Designing a minibinder for a Sphingobacterium XRE-family regulator

Our target is a Sphingobacterium transcriptional regulator with an XRE-family helix-turn-helix domain, and the sequence here may be just one domain of the protein. The binding site is mostly helical, with a few loops and the N-terminal tail alongside.

Target sequence: MTHYSDIELEIINISLGVTIKLKRLENNLSQLDLGNMSNTDNTIVGRIERSEHISSWLNIYKVSQELNIEFSSLFILKKEIEILKMIDNCLVIEKRLTKEKQSFYNSLKIRIQNLFIELKSANEKPKNIEL

Our starting minibinder, 75 residues long: SDVDEELDEIEEEIENAETEEQLRRALRLLEQLFERLLRRAARRRDGDGEPDEELNERFFRLMTFIQRAIDEFSQ

Predicted structure:
């Protein structure tokens, strides 16, 4: 048994952020609402959801408890189509889909698609090709 | 650190696991560690002490490792 690669960890981190965002939107909570409820703040919630870095496990845990998400489930490598569907579900729920939100979701889909392409390439066997 | 030593022990249990039950025990140990660290952070008053970046990344990797292992056993 080996650890996941950095590519796979990046996918998991994005999936984690999308899961939290989707659940927050489903509960009709703002980032400020969730920050207050979880004894964090809205900037911390925003950072978790944007998935640009690995957020503090402590902050992820506190937020997940308030959303009734099983903490360990956030660390599962999901299939590409499942992640893209979650992003689409966020888009459907968004009450005010600004240009900025639309750009965020579009770039997130592209980021996921590119990561799975990269993962597939990394898993291919080397060819004896002179460069 | 004593946290790093505890993580070493949990990681060893994952690597030596022969059953799904052993892996779920390792997950419970890791979750118990999280609960202790959560209580420690609450006592510091700011309620949001940032963990060391390297330790935080280690937690992330180990949690994903356990989930990978459990998924393979439950197939």
């Amino acid at each position: 048994m080996t650890h996941y690669s950095d590519i796979e960890l990046e996918i998991i981190n994005i999936s984690l952020g999308v899961t939290i965002k989707l659940k927050r939107l489903e509960n009709n909570l703002s980032q400020l609402d969730l920050g207050n409820m979880s004894n964090t703040d809205n900037t911390i919630v925003g950072r978790i959801e944007r998935s640009e870095h690995i957020s503090s496990w402590l902050n992820i845990y506190k937020v997940s408890q308030e959303l009734n998400i099983e903490f360990s489930s956030l660390f599962i490598l999901k299939k590409e189509i499942e992640i893209l569907k979650m992003i689409d579900n966020c888009l459907v729920i968004e009450k005010r889909l600004t240009k900025e939100k639309q750009s965020f979701y579009n770039s997130l889909k592209i980021r996921i698609q590119n990561l799975f392409i990269e993962l597939k390439s990394a898993n291919e066997k080397p060819k004896n090709i002179e460069l | 650190s004593d946290v790093d030593e505890e993580l070493d022990e949990i990681e060893e249990e994952i690597e030596n696991a022969e059953t799904e039950e052993q892996l779920r025990r390792a997950l419970r140990l890791l979750e118990q560690l999280f609960e202790r660290l959560l209580r420690r952070a609450a006592r510091r008053r700011d309620g949001d002490g940032e963990p060391d970046e390297e330790l935080n990344e280690r937690f992330f990797r180990l949690m994903t490792f356990i989930q990978r292992a459990i998924d393979e056993f439950s197939q």

A name like W57 means a target residue unless I call it the binder's, and swaps are always in the binder. Binder helix 2 lies against W57, L58, Y61 and F71. Helix 3 runs from S56 and W57, past L9 and F75, to the tail, M1 to Y4.

Every structure and effect on binding here is a model's prediction, presumably a reasonable guess, but never a measurement. We compare each mutant with the reference, the best design so far.

1. Take F to I at position 59: better binder, worse binder, or equivalent? Better, by prediction. Both side chains rest against W57 from helix 3, so an aromatic ring is not required there. The smaller, branched isoleucine may let the helices settle more comfortably, since the binder's F34 now reaches Y61, although its E31 also nears the like-charged E70. This mutant becomes the reference.

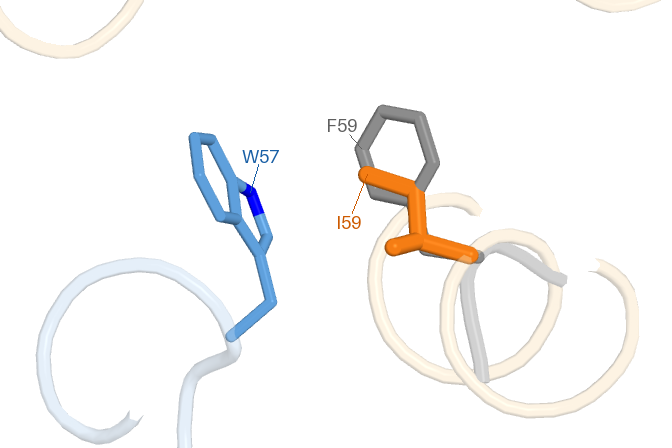
F to I at position 59 beside W57, with the old side chain gray, the new one orange and target residues blue. Only one of the repeated predictions is pictured each time, with dashes for its possible hydrogen bonds; the text follows the consensus of the predictions, so the two can differ.

2. How does E to V at position 50 change binding? It is expected to leave binding as is. Neither the acid nor the hydrophobic valine keeps a hold on the target from this loop, so there seems little to gain or lose. The reference stays.

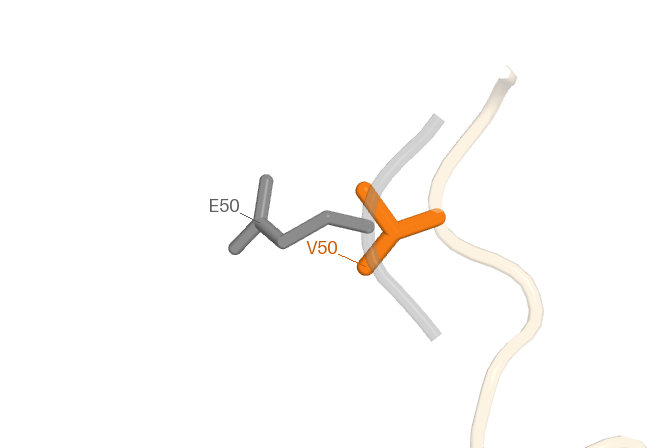
E to V at position 50, with no target residue near enough to draw.

3. Is R to K at position 68 harmful or helpful? Neither, the prediction suggests. Arginine, on helix 3, hydrogen-bonds to the backbone of T2 and H3 and leans on Y4. Lysine gives up the H3 bond but bonds to both backbone and side chain of T2 and still meets Y4, apparently a fair exchange. We keep arginine.

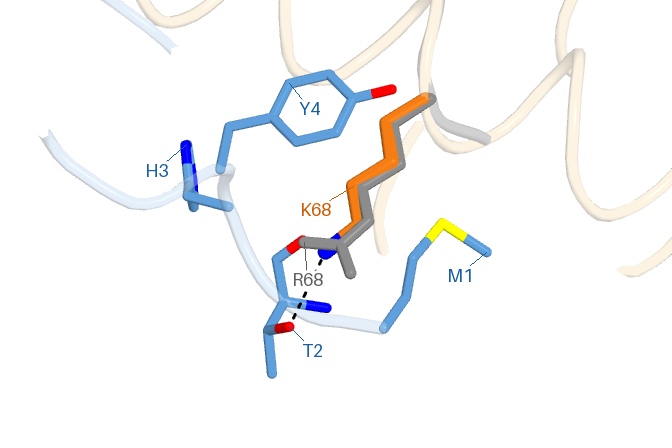
R to K at position 68, with target residues M1 to Y4.

4. What's F to M at position 60 likely to do to binding? Likely diminish it, and sharply. The ring on helix 3 sits among L9, N13, I54 and F75. Methionine keeps I54 and F75 and finds W57, but lets go of L9 and N13, while the binder's R61 loses its salt bridge to D6. A thin, flexible chain probably cannot fill the space as the ring does.

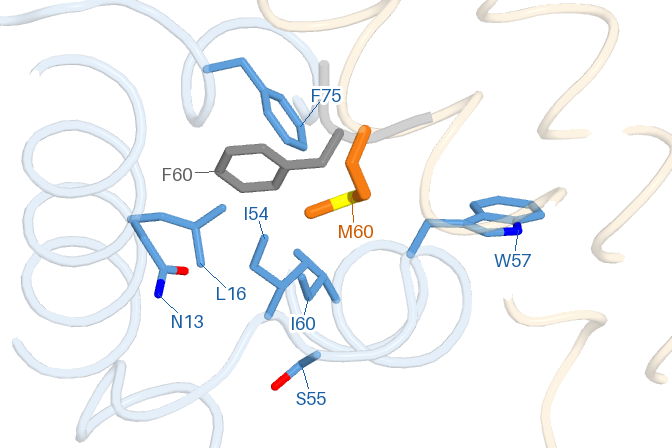
F to M at position 60, with target residues including N13, I54, W57 and F75.

5. Now E to D at position 11, E to D at 57 and F to N at 65: better, worse, or equivalent? A worse binder, as modelled. The shorter acid at 11, on helix 1, loses its hydrogen bond to H3, while 57 still only grazes I54. Asparagine at 65 bonds to H3 but gives up the ring's spread over M1, T2 and H3. A looser hold on the tail is plausible, though we cannot blame any one swap.

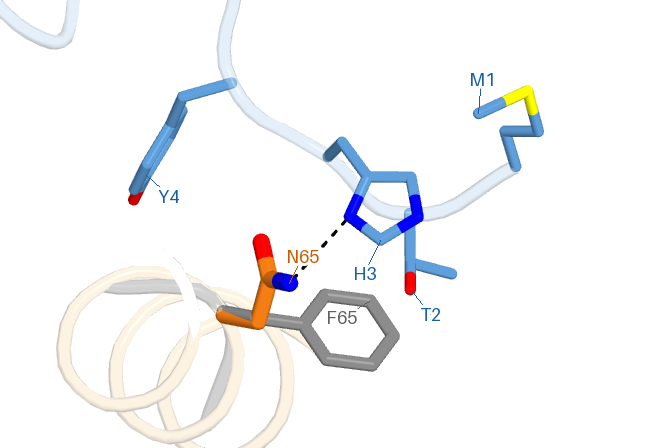
F to N at position 65, beside target residues M1 to Y4.

6. What does L to F at position 27 do to binding? It is predicted to erode it badly. Leucine on helix 2 touches S72, whereas phenylalanine finds no lasting partner, and the binder's Q67 loses its bond to the S72 backbone. The ring may be too bulky for this edge of the interface.

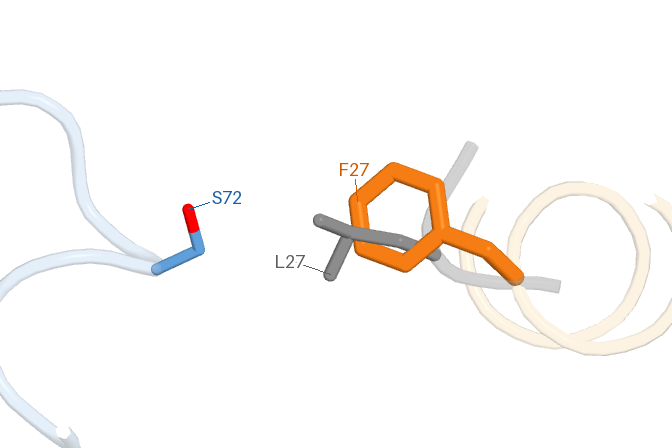
L to F at position 27, near the target's S72.

7. Is M to L at position 63 harmful or helpful? Harmful, according to the model. Methionine stretches from helix 3 to F71, S72 and F75, while leucine meets the rings but misses S72. The binder's F34 also slips off Y61, and its L38 off K62. The longer, unbranched chain seems the better fit.

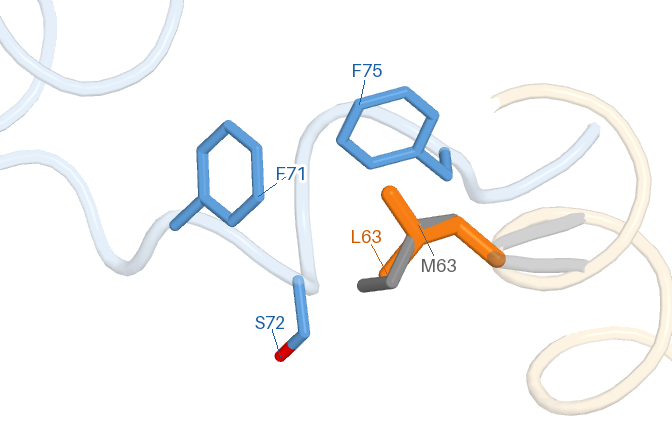
M to L at position 63, with the target's F71, S72 and F75.

8. What are E to D at position 31, I to F at 59 and F to R at 65 likely to do? Likely diminish binding a great deal. Aspartate withdraws from the like-charged E70, but the ring at 59, still on W57, undoes our earlier gain. Arginine at 65 touches only H3, and the binder's E11, R68 and A69 all lose tail contacts. Any relief of repulsion, and a new salt bridge from the binder's R68 to E8, appear to be outweighed.

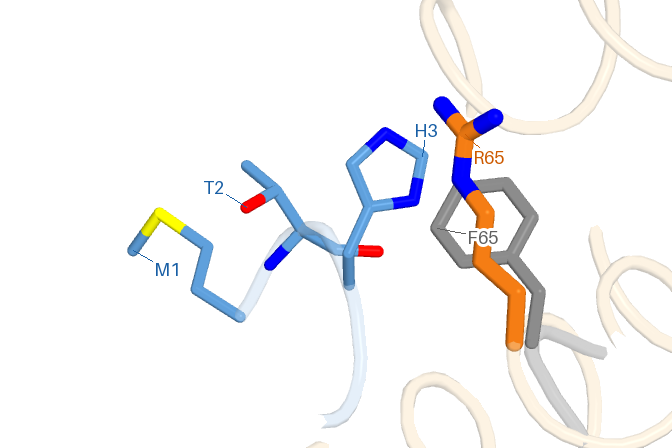
F to R at position 65, with the target's M1, T2 and H3.

9. Consider N to M at position 56, F to L at 60 and F to Y at 65: better, worse, or equivalent? Far worse, by prediction. The model cannot place this mutant reliably, so we have no new contacts to read. Methionine cannot reproduce asparagine's hydrogen bonds to the S55 and W57 backbone, leucine removes the ring at 60, and tyrosine adds a hydroxyl where the tail lay. Any of these might contribute.

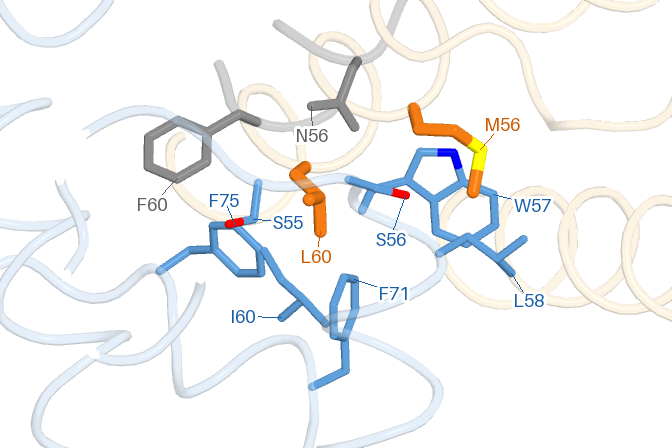
F to L at position 60 and N to M at 56, overlaid on the reference pose, with target residues including S55, S56, W57 and F75.

10. How do F to L at position 65, Q to Y at 67 and R to M at 68 change binding? They erode predicted binding severely. Leucine retains only H3. Tyrosine still bonds to S72 but loses glutamine's hold on that residue's backbone and on F75. Methionine lies against T2 and Y4 without arginine's hydrogen bonds. This end of helix 3 seems to need polar links as well as hydrophobic cover.

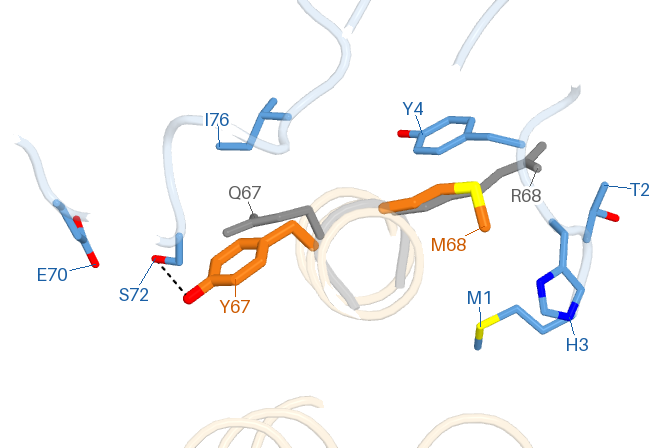
Q to Y at position 67 and R to M at 68, with the target's M1 to Y4, E70, S72 and I76.

11. Is L to I at position 38 harmful or helpful? Apparently neither, in the model. Both isomers reach L58 and Y61 from helix 2, and isoleucine trades K62 for W57, which probably covers a similar surface. The reference is unchanged.

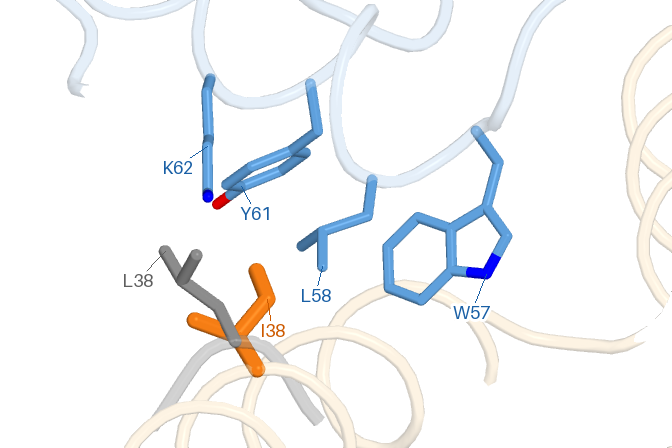
L to I at position 38, among the target's W57, L58, Y61 and K62.

12. What are L to H at position 38, P to D at 51 and D to L at 71 likely to do? Likely enhance binding. Histidine keeps leucine's partners, L58, Y61 and K62. Aspartate in the loop drops proline's contact with S56, and 71 stays off the target. Elsewhere the binder's F60 gains I12 and its E57 settles against I54, while its N56 loses the S55 bond. These contacts do not clearly explain the gain or single out a swap. All three go into the new reference.

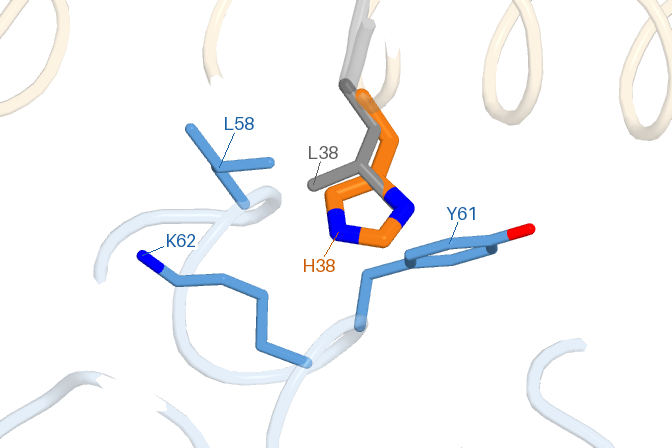
L to H at position 38, with the target's L58, Y61 and K62.

13. Try E to L at position 31, F to T at 34 and N to S at 56: better, worse, or equivalent? Equivalent, as computed. Leucine removes the charge near E70 and touches S72. Threonine holds W57 and Y61 but loses F71, and serine preserves the bond to the W57 backbone. Gains and losses may cancel, and we carry nothing forward.

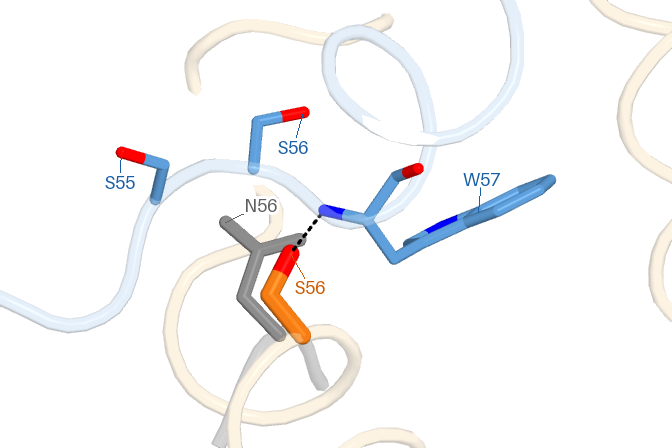
N to S at position 56, beside the target's S55, S56 and W57.

14. How does binding respond to E to L at position 31, N to S at 56 and R to K at 68? It is predicted to stay much as it is. Leucine now only brushes Y61 and F71. Serine still bonds to the W57 backbone and lysine to that of T2, so both look like workable substitutes. Removing the charge near E70 again brings no evident net benefit.

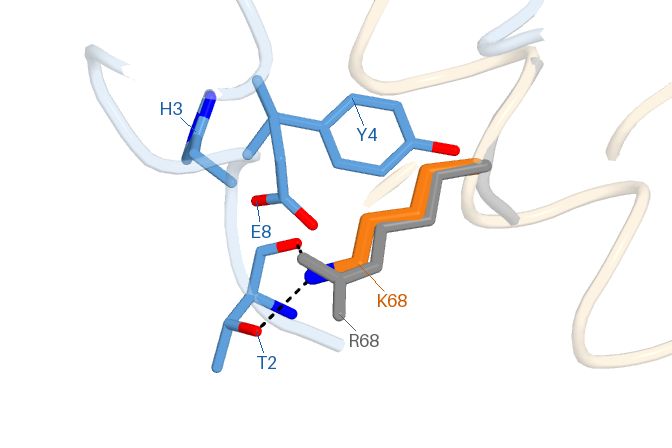
R to K at position 68, with the target's T2, H3, Y4 and E8.

15. Is F to G at position 34 harmful or helpful? Very harmful, the model suggests. The ring spans W57, Y61 and F71, whereas glycine hardly reaches W57. The binder's L27 and L37 lose their contacts too, and new ones from its loop do not compensate. Glycine probably leaves a cavity and may also loosen helix 2.

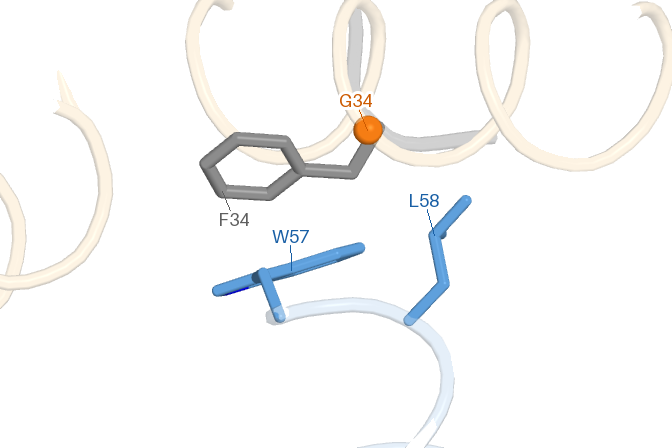
F to G at position 34, with the reference binder overlaid on the new pose beside the target's W57 and L58.

16. What are E to L at position 35, T to G at 64 and R to F at 68 likely to do? Likely diminish binding greatly. Position 35 loses only a faint touch on Y61. Threonine nestles among Y4, L9, I12 and F75, where glycine offers just a backbone bond to Y4. Phenylalanine keeps Y4 but cannot make arginine's bonds to the tail. The helix 3 swaps are the likelier causes, though we cannot separate them.

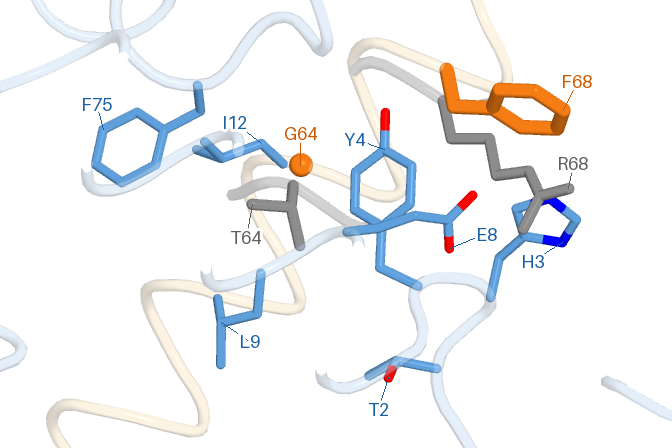
T to G at position 64 and R to F at 68, with target residues including Y4, L9, I12 and F75.

17. Weigh I to L at position 14, F to L at 34 and F to A at 65: better, worse, or equivalent? Equivalent, by prediction. Leucine at 34 keeps W57 and F71, though not Y61. Alanine scarcely meets the tail, but leucine at 14 now reaches M1 from helix 1, perhaps making up for it. So the ring at 65 is dispensable in at least this combination. The reference stands.

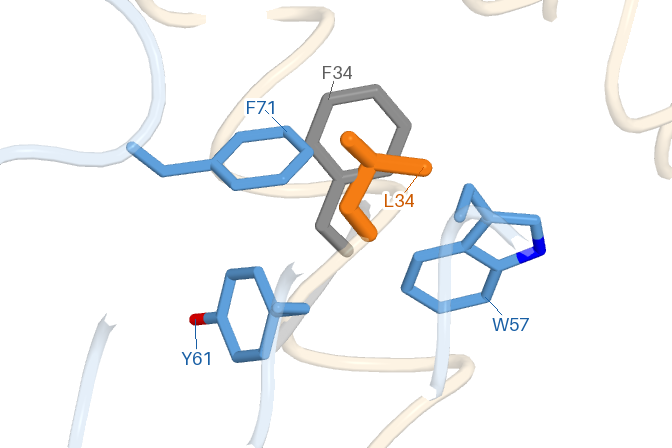
F to L at position 34, among the target's W57, Y61 and F71.

18. How do R to K at position 28, E to K at 35 and I to V at 59 change binding? They are expected to leave it about the same. Position 28 stays clear of the target, and 35 only skims Y61 with either charge. Valine still rests on W57, consistent with a branched aliphatic chain being enough there. We adopt none of them.

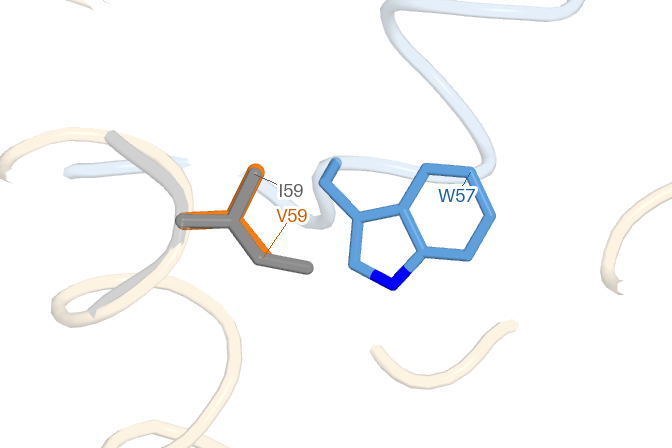
I to V at position 59, against the target's W57.

19. Is E to F at position 35 harmful or helpful? Neither, as modelled. A ring could in principle stack with Y61, but this one merely grazes it, just as glutamate does, so the reference holds.

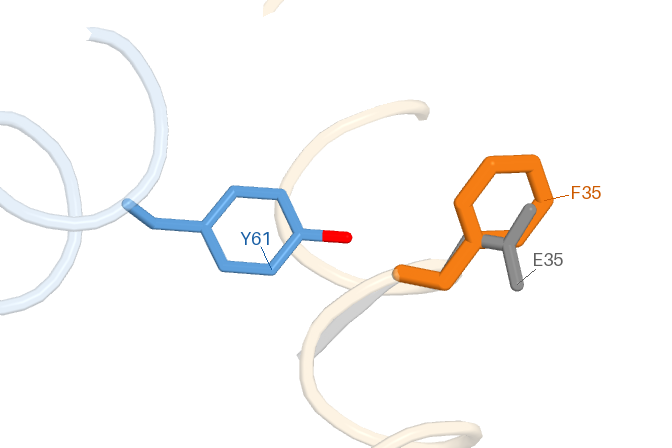
E to F at position 35, near the target's Y61.

The best design overall is mutant 12, which carries F to I at position 59, L to H at 38, P to D at 51 and D to L at 71. It is predicted to bind far better than the start, with a confidently modelled interface.

Its sequence: SDVDEELDEIEEEIENAETEEQLRRALRLLEQLFERLHRRAARRRDGDGEDDEELNERIFRLMTFIQRAILEFSQ

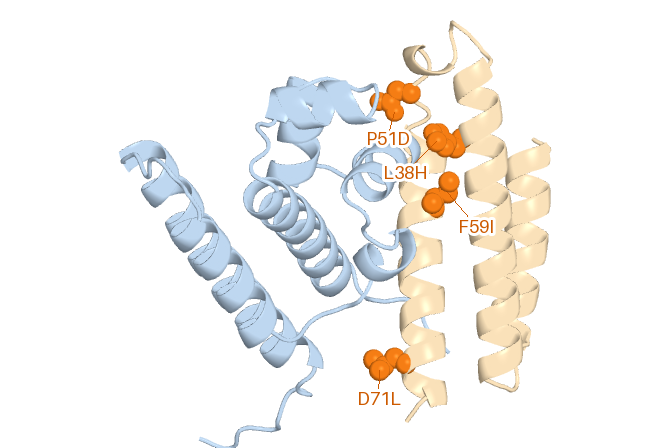
The whole final complex, with the target pale blue, the binder pale orange and side chains that differ from the start as orange spheres.

So what does this target want? On helix 3, the predictions favor phenylalanine at 60 against L9, I12, I54 and F75, methionine at 63 across F71 and S72, and a branched aliphatic chain at 59 on W57. With less certainty, since these swaps mostly come in groups, they favor threonine at 64 and side chains that hydrogen-bond to the target's backbone: asparagine or serine at 56, glutamine at 67, and arginine or lysine at 68. The tail seems to want hydrophobic cover, from phenylalanine at 65 or perhaps leucine at 14.

On helix 2, they favor leucine at 27 and a side chain at 34 that reaches the aromatic patch around W57. Position 38 accepts leucine, isoleucine or, with its accompanying swaps, histidine, while 35 and loop position 50 appear tolerant. The predictions argue against glycine at 34 and probably 64, a bulky ring at 27, leucine at 63, losing the ring at 60, and stripping the tail of its contacts.